User: What chemical problem does this helix-turn-helix transcriptional regulator from Shewanella pose for a nanobody?

Target: MPSDRVNQSIEFDINPLIGITDMCAALQKSRATVHRWVKTQKLIAPVYRNRRTLGWCPNEFKRWLSSQDNAPKH

Starting nanobody: EVQLVESGGGVVQPGGSLRLSCVASRIISGINVMAWYRQTPGNQRDWLATIFSPRVTDYADSVKGRFTVSRDNAKNTVYLQMNSLRPEDTALYYCRDELNRYWGQGTLVTVSS

Co-folded model of the target and the binder:
Amino acid sequence: MPSDRVNQSIEFDINPLIGITDMCAALQKSRATVHRWVKTQKLIAPVYRNRRTLGWCPNEFKRWLSSQDNAPKH
Amino acid sequence: EVQLVESGGGVVQPGGSLRLSCVASRIISGINVMAWYRQTPGNQRDWLATIFSPRVTDYADSVKGRFTVSRDNAKNTVYLQMNSLRPEDTALYYCRDELNRYWGQGTLVTVSS
């Protein structure tokens, strides 16, 4: 199991992850589409723990958004 | 189509504060992933801060602790609160819709004594 960030109780040191609701809103896509995009590697993978999706790292999502600047839209 | 309009720029002394606003004129949706950048003459635009949701933000090291990005979805507005301003913060400040790749026209901030 990957090491979790131990400091969920120390909120100032943890960059909050982007949750599924926020990701759907940010991409303007359904949960089914977001899940499909992760499975097909169209979207970056979220952080997982115990088979649960915790959310996406903001830095990785920013990099993904930037890489889409020159790609055709779906 | 989205149009972004920044405001709140001006002249301020070192150590002062300003709050910038960025109003999005979207018809059918609220603001998405929004970011602030700044640009000095002869240089590329530098990323400063991103707000992914009301709770999730990220900052460049150069402004962390001094700048705060926030949003009011009811007003389709993103804010940049700038505290402890320094002369090197003098720049043209832009907001950007990161999903749709729209830029605002910019608002000028001048920090000088």

Expert: Its helices and loops mix nonpolar side chains with charges of both signs, so a binder must cover greasy surface while accommodating charged neighbors. All structures and outcomes here are computed, not measured. Numbering runs sequentially along each chain, without an antibody scheme. Each candidate is compared with the parent, the best design so far.

User: Take N32→G/R101→K. In CDR1, N32 rests against target Q28. In CDR3, R101 pairs with target D69 and hydrogen-bonds to the Q68 backbone. Beneficial, detrimental or neutral?

Expert: Beneficial, as predicted, so this becomes the parent. G32 only grazes target A25, A26 and Q28. K101 keeps the salt bridge and hydrogen-bonds to the target L65 backbone. Glycine may let CDR1 settle more comfortably, but either mutation could be responsible.

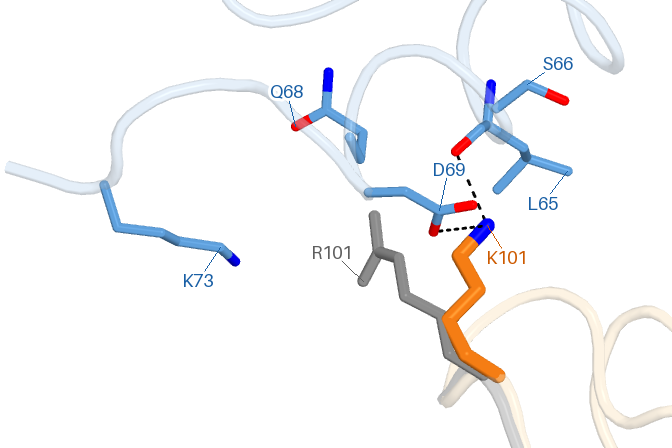
R101→K near target L65, Q68 and D69, with the old side chain gray, the new one orange and target residues blue. Dashes in these pictures mark polar contacts in a single prediction; only those that persist from model to model count as bonds in the text.

User: Would G32→A/S53→D outcompete the parent? G32 skims target A25, A26 and Q28, while S53 in CDR2 hydrogen-bonds to target D22.

Expert: No, it is predicted to lose badly. No reliable binding pose emerges. Aspartate could be repelled by target D22, and alanine might crowd CDR1.

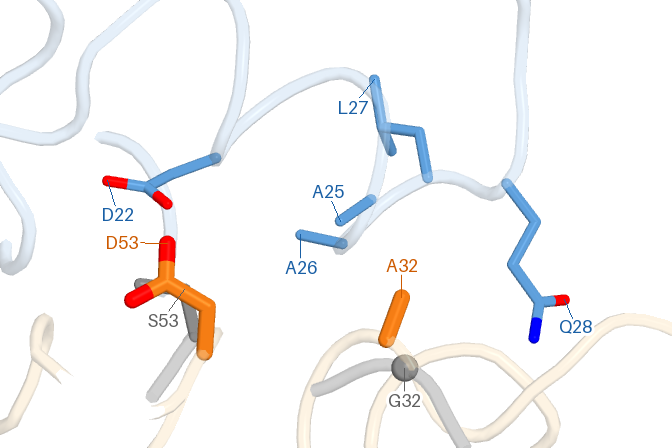
S53→D/G32→A overlaid on the parent's pose, near target D22, A26 and Q28.

User: How should F52→L/E98→L rank? F52 in CDR2 lies against target I18, P58, F61 and K62; E98 in CDR3 brushes target L65.

Expert: Far below the parent in predicted binding. The model cannot place it confidently. Leucine may cover that largely nonpolar patch less well than an aromatic ring, though E98→L could also contribute.

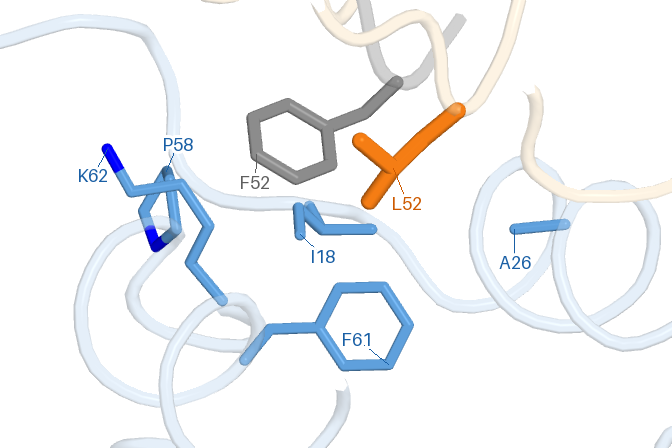
F52→L near target I18, P58, F61 and K62.

User: Which label fits S29→E, where the CDR1 serine touches target Q28?

Expert: Neutral in the prediction, so the parent stays. E29 hardly reaches Q28, while binder R55 gains a salt bridge to target D22. Position 29 seems peripheral.

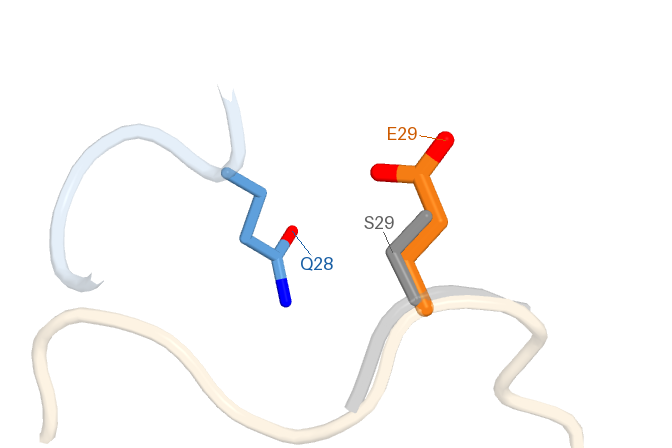
S29→E near target Q28, with the parent overlaid on the new pose.

User: Would S53→K/E98→M beat the parent? These replace the hydrogen bond to target D22 and the light touch on target L65.

Expert: No, it is expected to fall far behind. Its placement is uncertain. Lysine complements D22 in charge but may be too long for the space, and losing E98 is another possible cause.

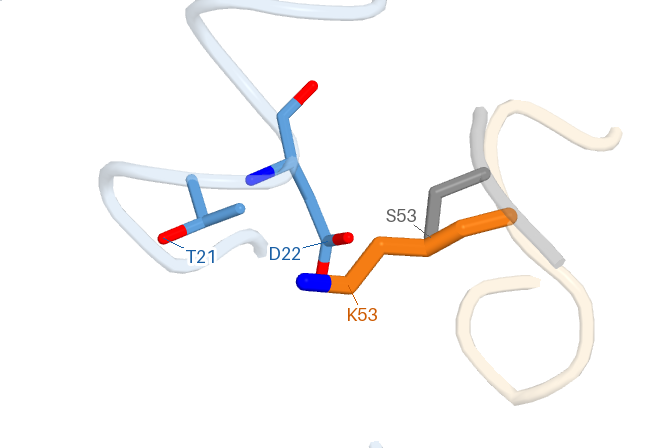
S53→K overlaid on the parent's pose, near target T21 and D22.

User: Where does S29→D/G30→S/G32→D rank? All three CDR1 residues border target Q28, with G30 hydrogen-bonding through its backbone.

Expert: Far below the parent, by prediction. No dependable complex appears. Glycines permit backbone angles that other residues resist, so replacing both may distort the loop; the added charges could matter too.

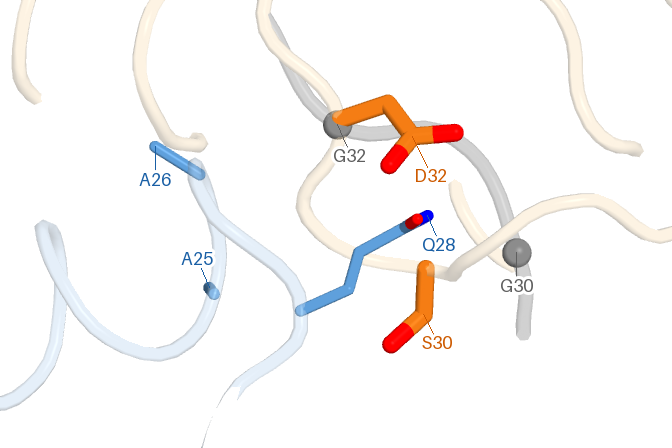
G32→D/G30→S overlaid on the parent's pose, near target A25, A26 and Q28.

User: How would you label S29→N/N100→R/K101→R? S29 touches target Q28, N100 in CDR3 has no stable partner, and K101 engages target L65 and D69.

Expert: Predicted neutral, leaving the parent in place. N29 and R100 hydrogen-bond with target Q28. R101 bonds to the target Q68 backbone but lacks the D69 salt bridge. Gains and losses may cancel.

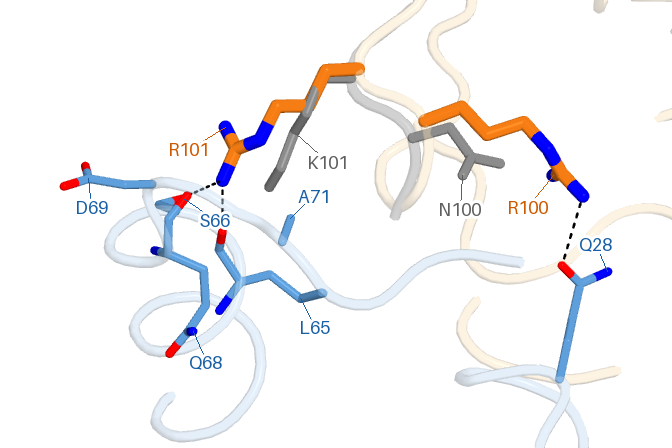
K101→R/N100→R near target Q28, Q68 and D69.

User: Would S53→G/R55→G outcompete the parent? S53 bonds to target D22, while R55, also in CDR2, holds no consistent contact.

Expert: No, it is predicted to lose. The pose becomes uncertain. Two glycines might loosen the loop while removing the hydroxyl that meets D22.

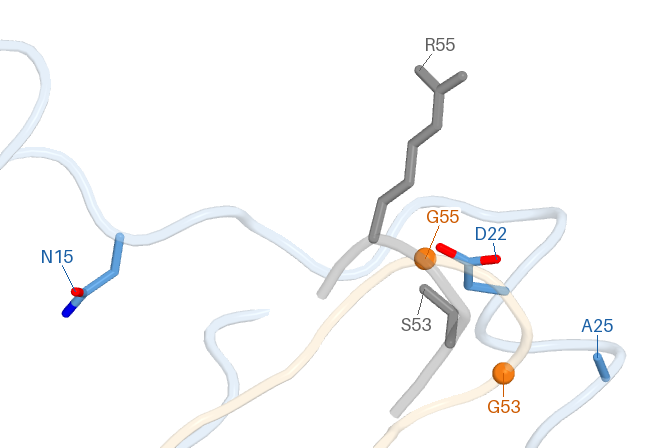
S53→G/R55→G near target N15, D22 and A25.

User: How should D58→V rank? This CDR2 aspartate forms a salt bridge with target K62.

Expert: Above the parent in predicted binding, so it is carried forward. V58 sits against target N15 and P58. Binder V56 also reaches P58 and R55 pairs with target D22, although V33 loses target F61. Nonpolar packing here seems worth more than the salt bridge, perhaps because water competes for the charges.

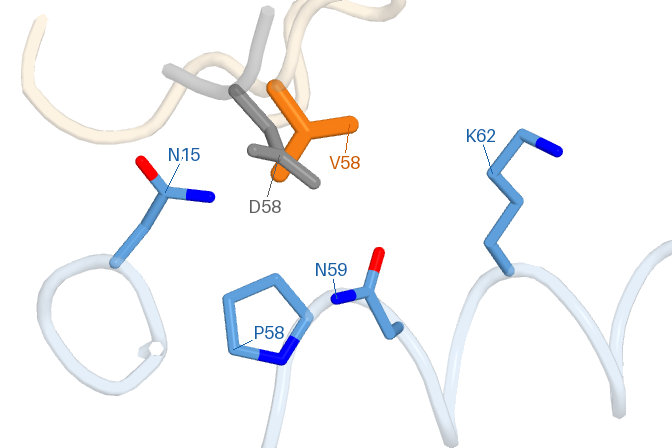
D58→V near target N15, P58, N59 and K62.

User: What label suits V56→I/L99→I? V56 in CDR2 contacts target I18 and P58; L99 in CDR3 contacts target L27 and Q28.

Expert: Beneficial in the model, making this the parent. I56 keeps the same partners, I99 shifts to target A26 and L27, and binder R96 gains a salt bridge to target D69. The isoleucines may fit these nonpolar surfaces more snugly, though their effects are not separated.

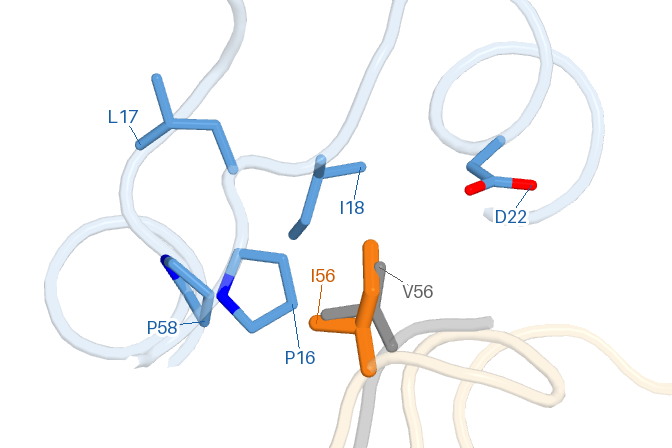
V56→I near target P16, I18 and P58.

User: Would R55→Q/T57→A/V58→I outcompete this parent? Within CDR2, R55 now just brushes target P16 and D22, T57 has no regular partner, and V58 only skims target P58, N59 and K62.

Expert: Yes, it is predicted to win, and all three mutations are kept. I58 settles against those same three residues, while Q55 and A57 graze target P16 and N15, respectively. Binder F52 loses target K62. Isoleucine's extra carbon plausibly fills a gap, but the credit cannot be assigned to it alone.

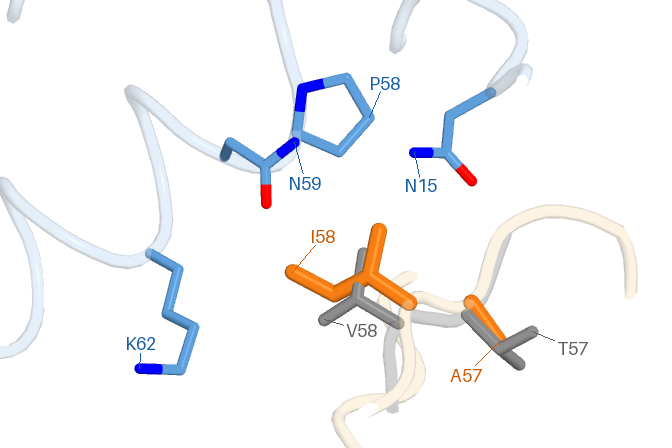
V58→I/T57→A near target N15, P58, N59 and K62.

User: Where would G30→R/R96→G rank? The G30 backbone bonds to target Q28, and R96 in CDR3 pairs with target D69.

Expert: Below the parent, as modelled. R30 preserves the backbone bond, but G96 has no lasting contact. Binder Y37, T50 and E98 pick up target K62, while S29 and K101 lose packing. The missing salt bridge may let the interface shift, though R30 could share the blame.

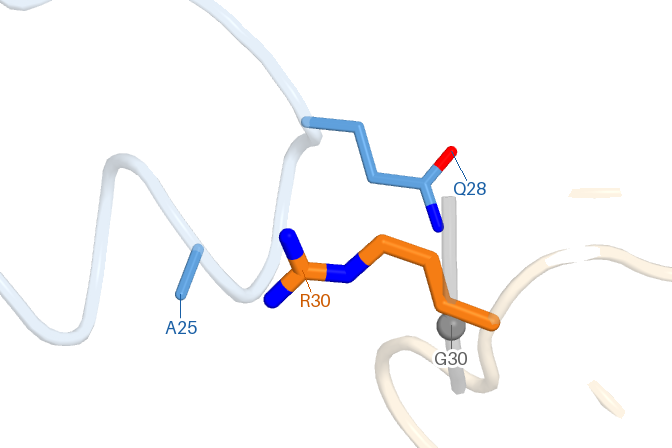
G30→R near target A25 and Q28.

User: Which label goes with G30→Y/F52→L/I56→W? G30 bonds to target Q28, F52 covers target I18, P58 and F61, and I56 touches target I18 and P58.

Expert: Strongly detrimental, by prediction. Y30 leans on target A25 and Q28 without the backbone bond, and L52 loses target P58. W56 adds target P16 and a hydrogen bond to D22, but binder S29, S53 and I58 each lose packing. The bulky rings may displace their neighbors, and leucine may underfill position 52.

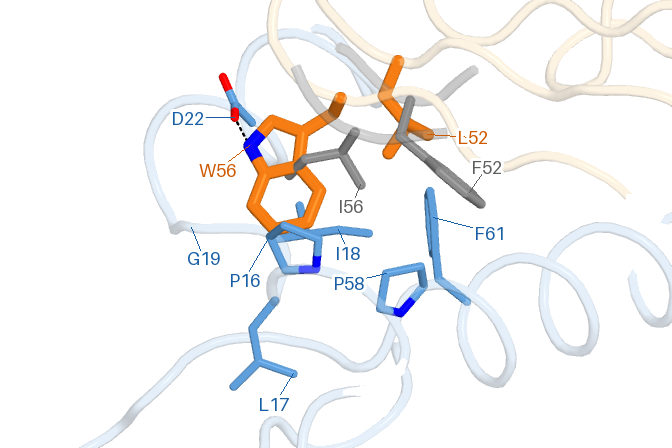
I56→W/F52→L near target P16, I18, D22, P58 and F61.

User: Would S53→Y/I58→E beat the parent? S53 rests on target D22, and I58 on target P58, N59 and K62.

Expert: No, a heavy loss is predicted. No convincing pose results. Tyrosine may be too large beside D22, and glutamate puts charge back where nonpolar side chains fare better.

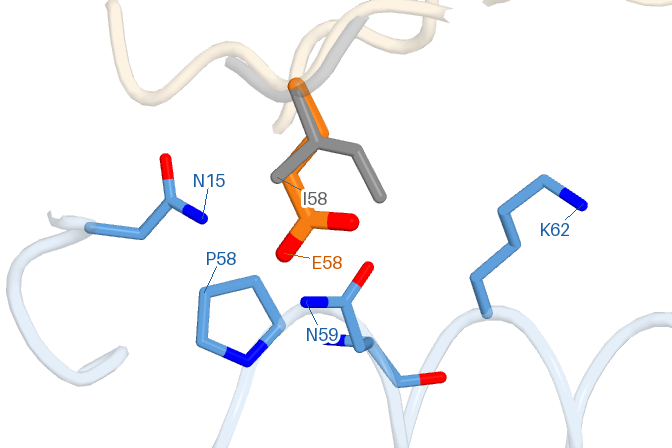
I58→E overlaid on the parent's pose, near target P58, N59 and K62.

User: How should S29→G/N100→T rank? S29 contacts target Q28, and N100 grazes target Q28 and K73.

Expert: Level with the parent in the prediction, so neither mutation is kept. G29 scarcely meets Q28, T100 has no steady partner, and binder I99 loses target L27. Both mutated positions appear tolerant.

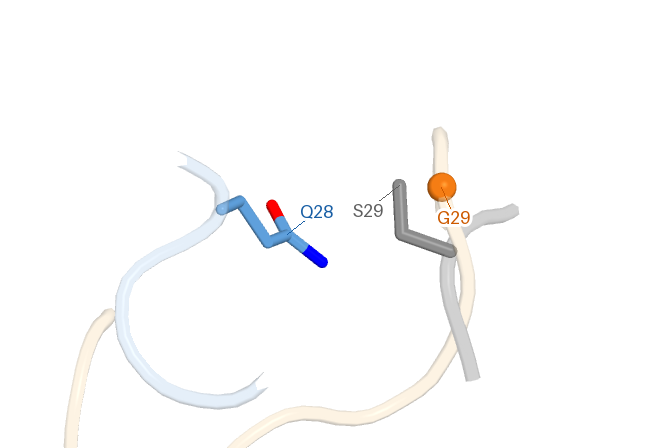
S29→G near target Q28.

User: What label fits G32→V alone, at the glycine skimming target A25, A26 and Q28?

Expert: Detrimental, according to the model. V32 gains packing on target A26, but binder G30 loses its bond to target Q28 and I99 loses target L27. A side chain here probably pushes the loops out of position, consistent with the asparagine, alanine and aspartate candidates.

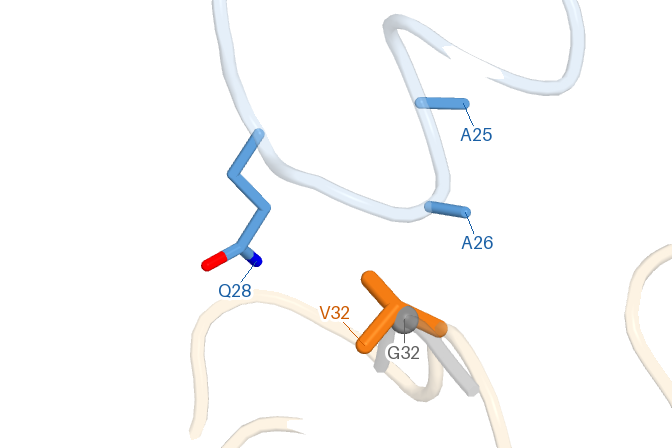
G32→V near target A25, A26 and Q28.

User: Would I56→V/I99→L/K101→G outcompete the parent? I56 touches target I18 and P58, I99 touches target A26 and L27, and K101 engages target L65, Q68 and D69.

Expert: No, it is expected to lose. V56 trades target I18 for P16, L99 trades target A26 for Q28, and G101 holds nothing, though binder S53 regains its hydrogen bond to target D22. Undoing an earlier gain and removing a salt bridge could both contribute.

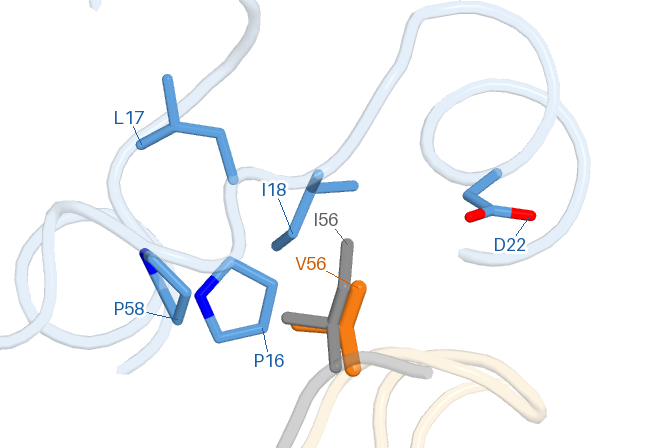
I56→V near target P16, I18 and P58.

User: Which design is best overall, and what does this target want?

Expert: The best carries N32→G/R55→Q/V56→I/T57→A/D58→I/L99→I/R101→K. It is predicted to bind far better than the start, with a confidently modelled interface.

Final nanobody: EVQLVESGGGVVQPGGSLRLSCVASRIISGIGVMAWYRQTPGNQRDWLATIFSPQIAIYADSVKGRFTVSRDNAKNTVYLQMNSLRPEDTALYYCRDEINKYWGQGTLVTVSS

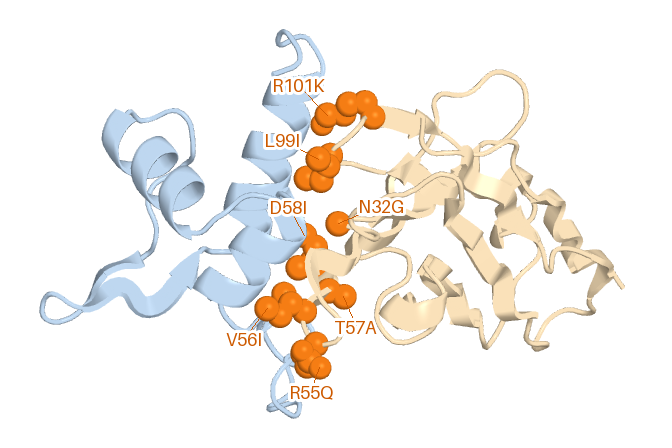
The final complex, with the target pale blue, the binder pale orange and side chains that differ from the start as orange spheres.

The predictions favor a nonpolar center: binder F52, I56 and I58 over the target surface around I18, P58 and F61, and V33 and I99 around target A26. Framework W47 rests on target K62. They also favor positive side chains at binder 96 and 101, facing target D69, a small serine at 53 beside target D22, and glycines at 30 and 32 near target Q28. Binder positions 29 and 100 look permissive.

They disfavor a side chain at binder 32 and an acid at 58, even one that pairs with target K62. Charge or bulk at 53, leucine at 52, and removal of the positive charges at 96 or 101 also look risky, although those mutations appear only in combinations.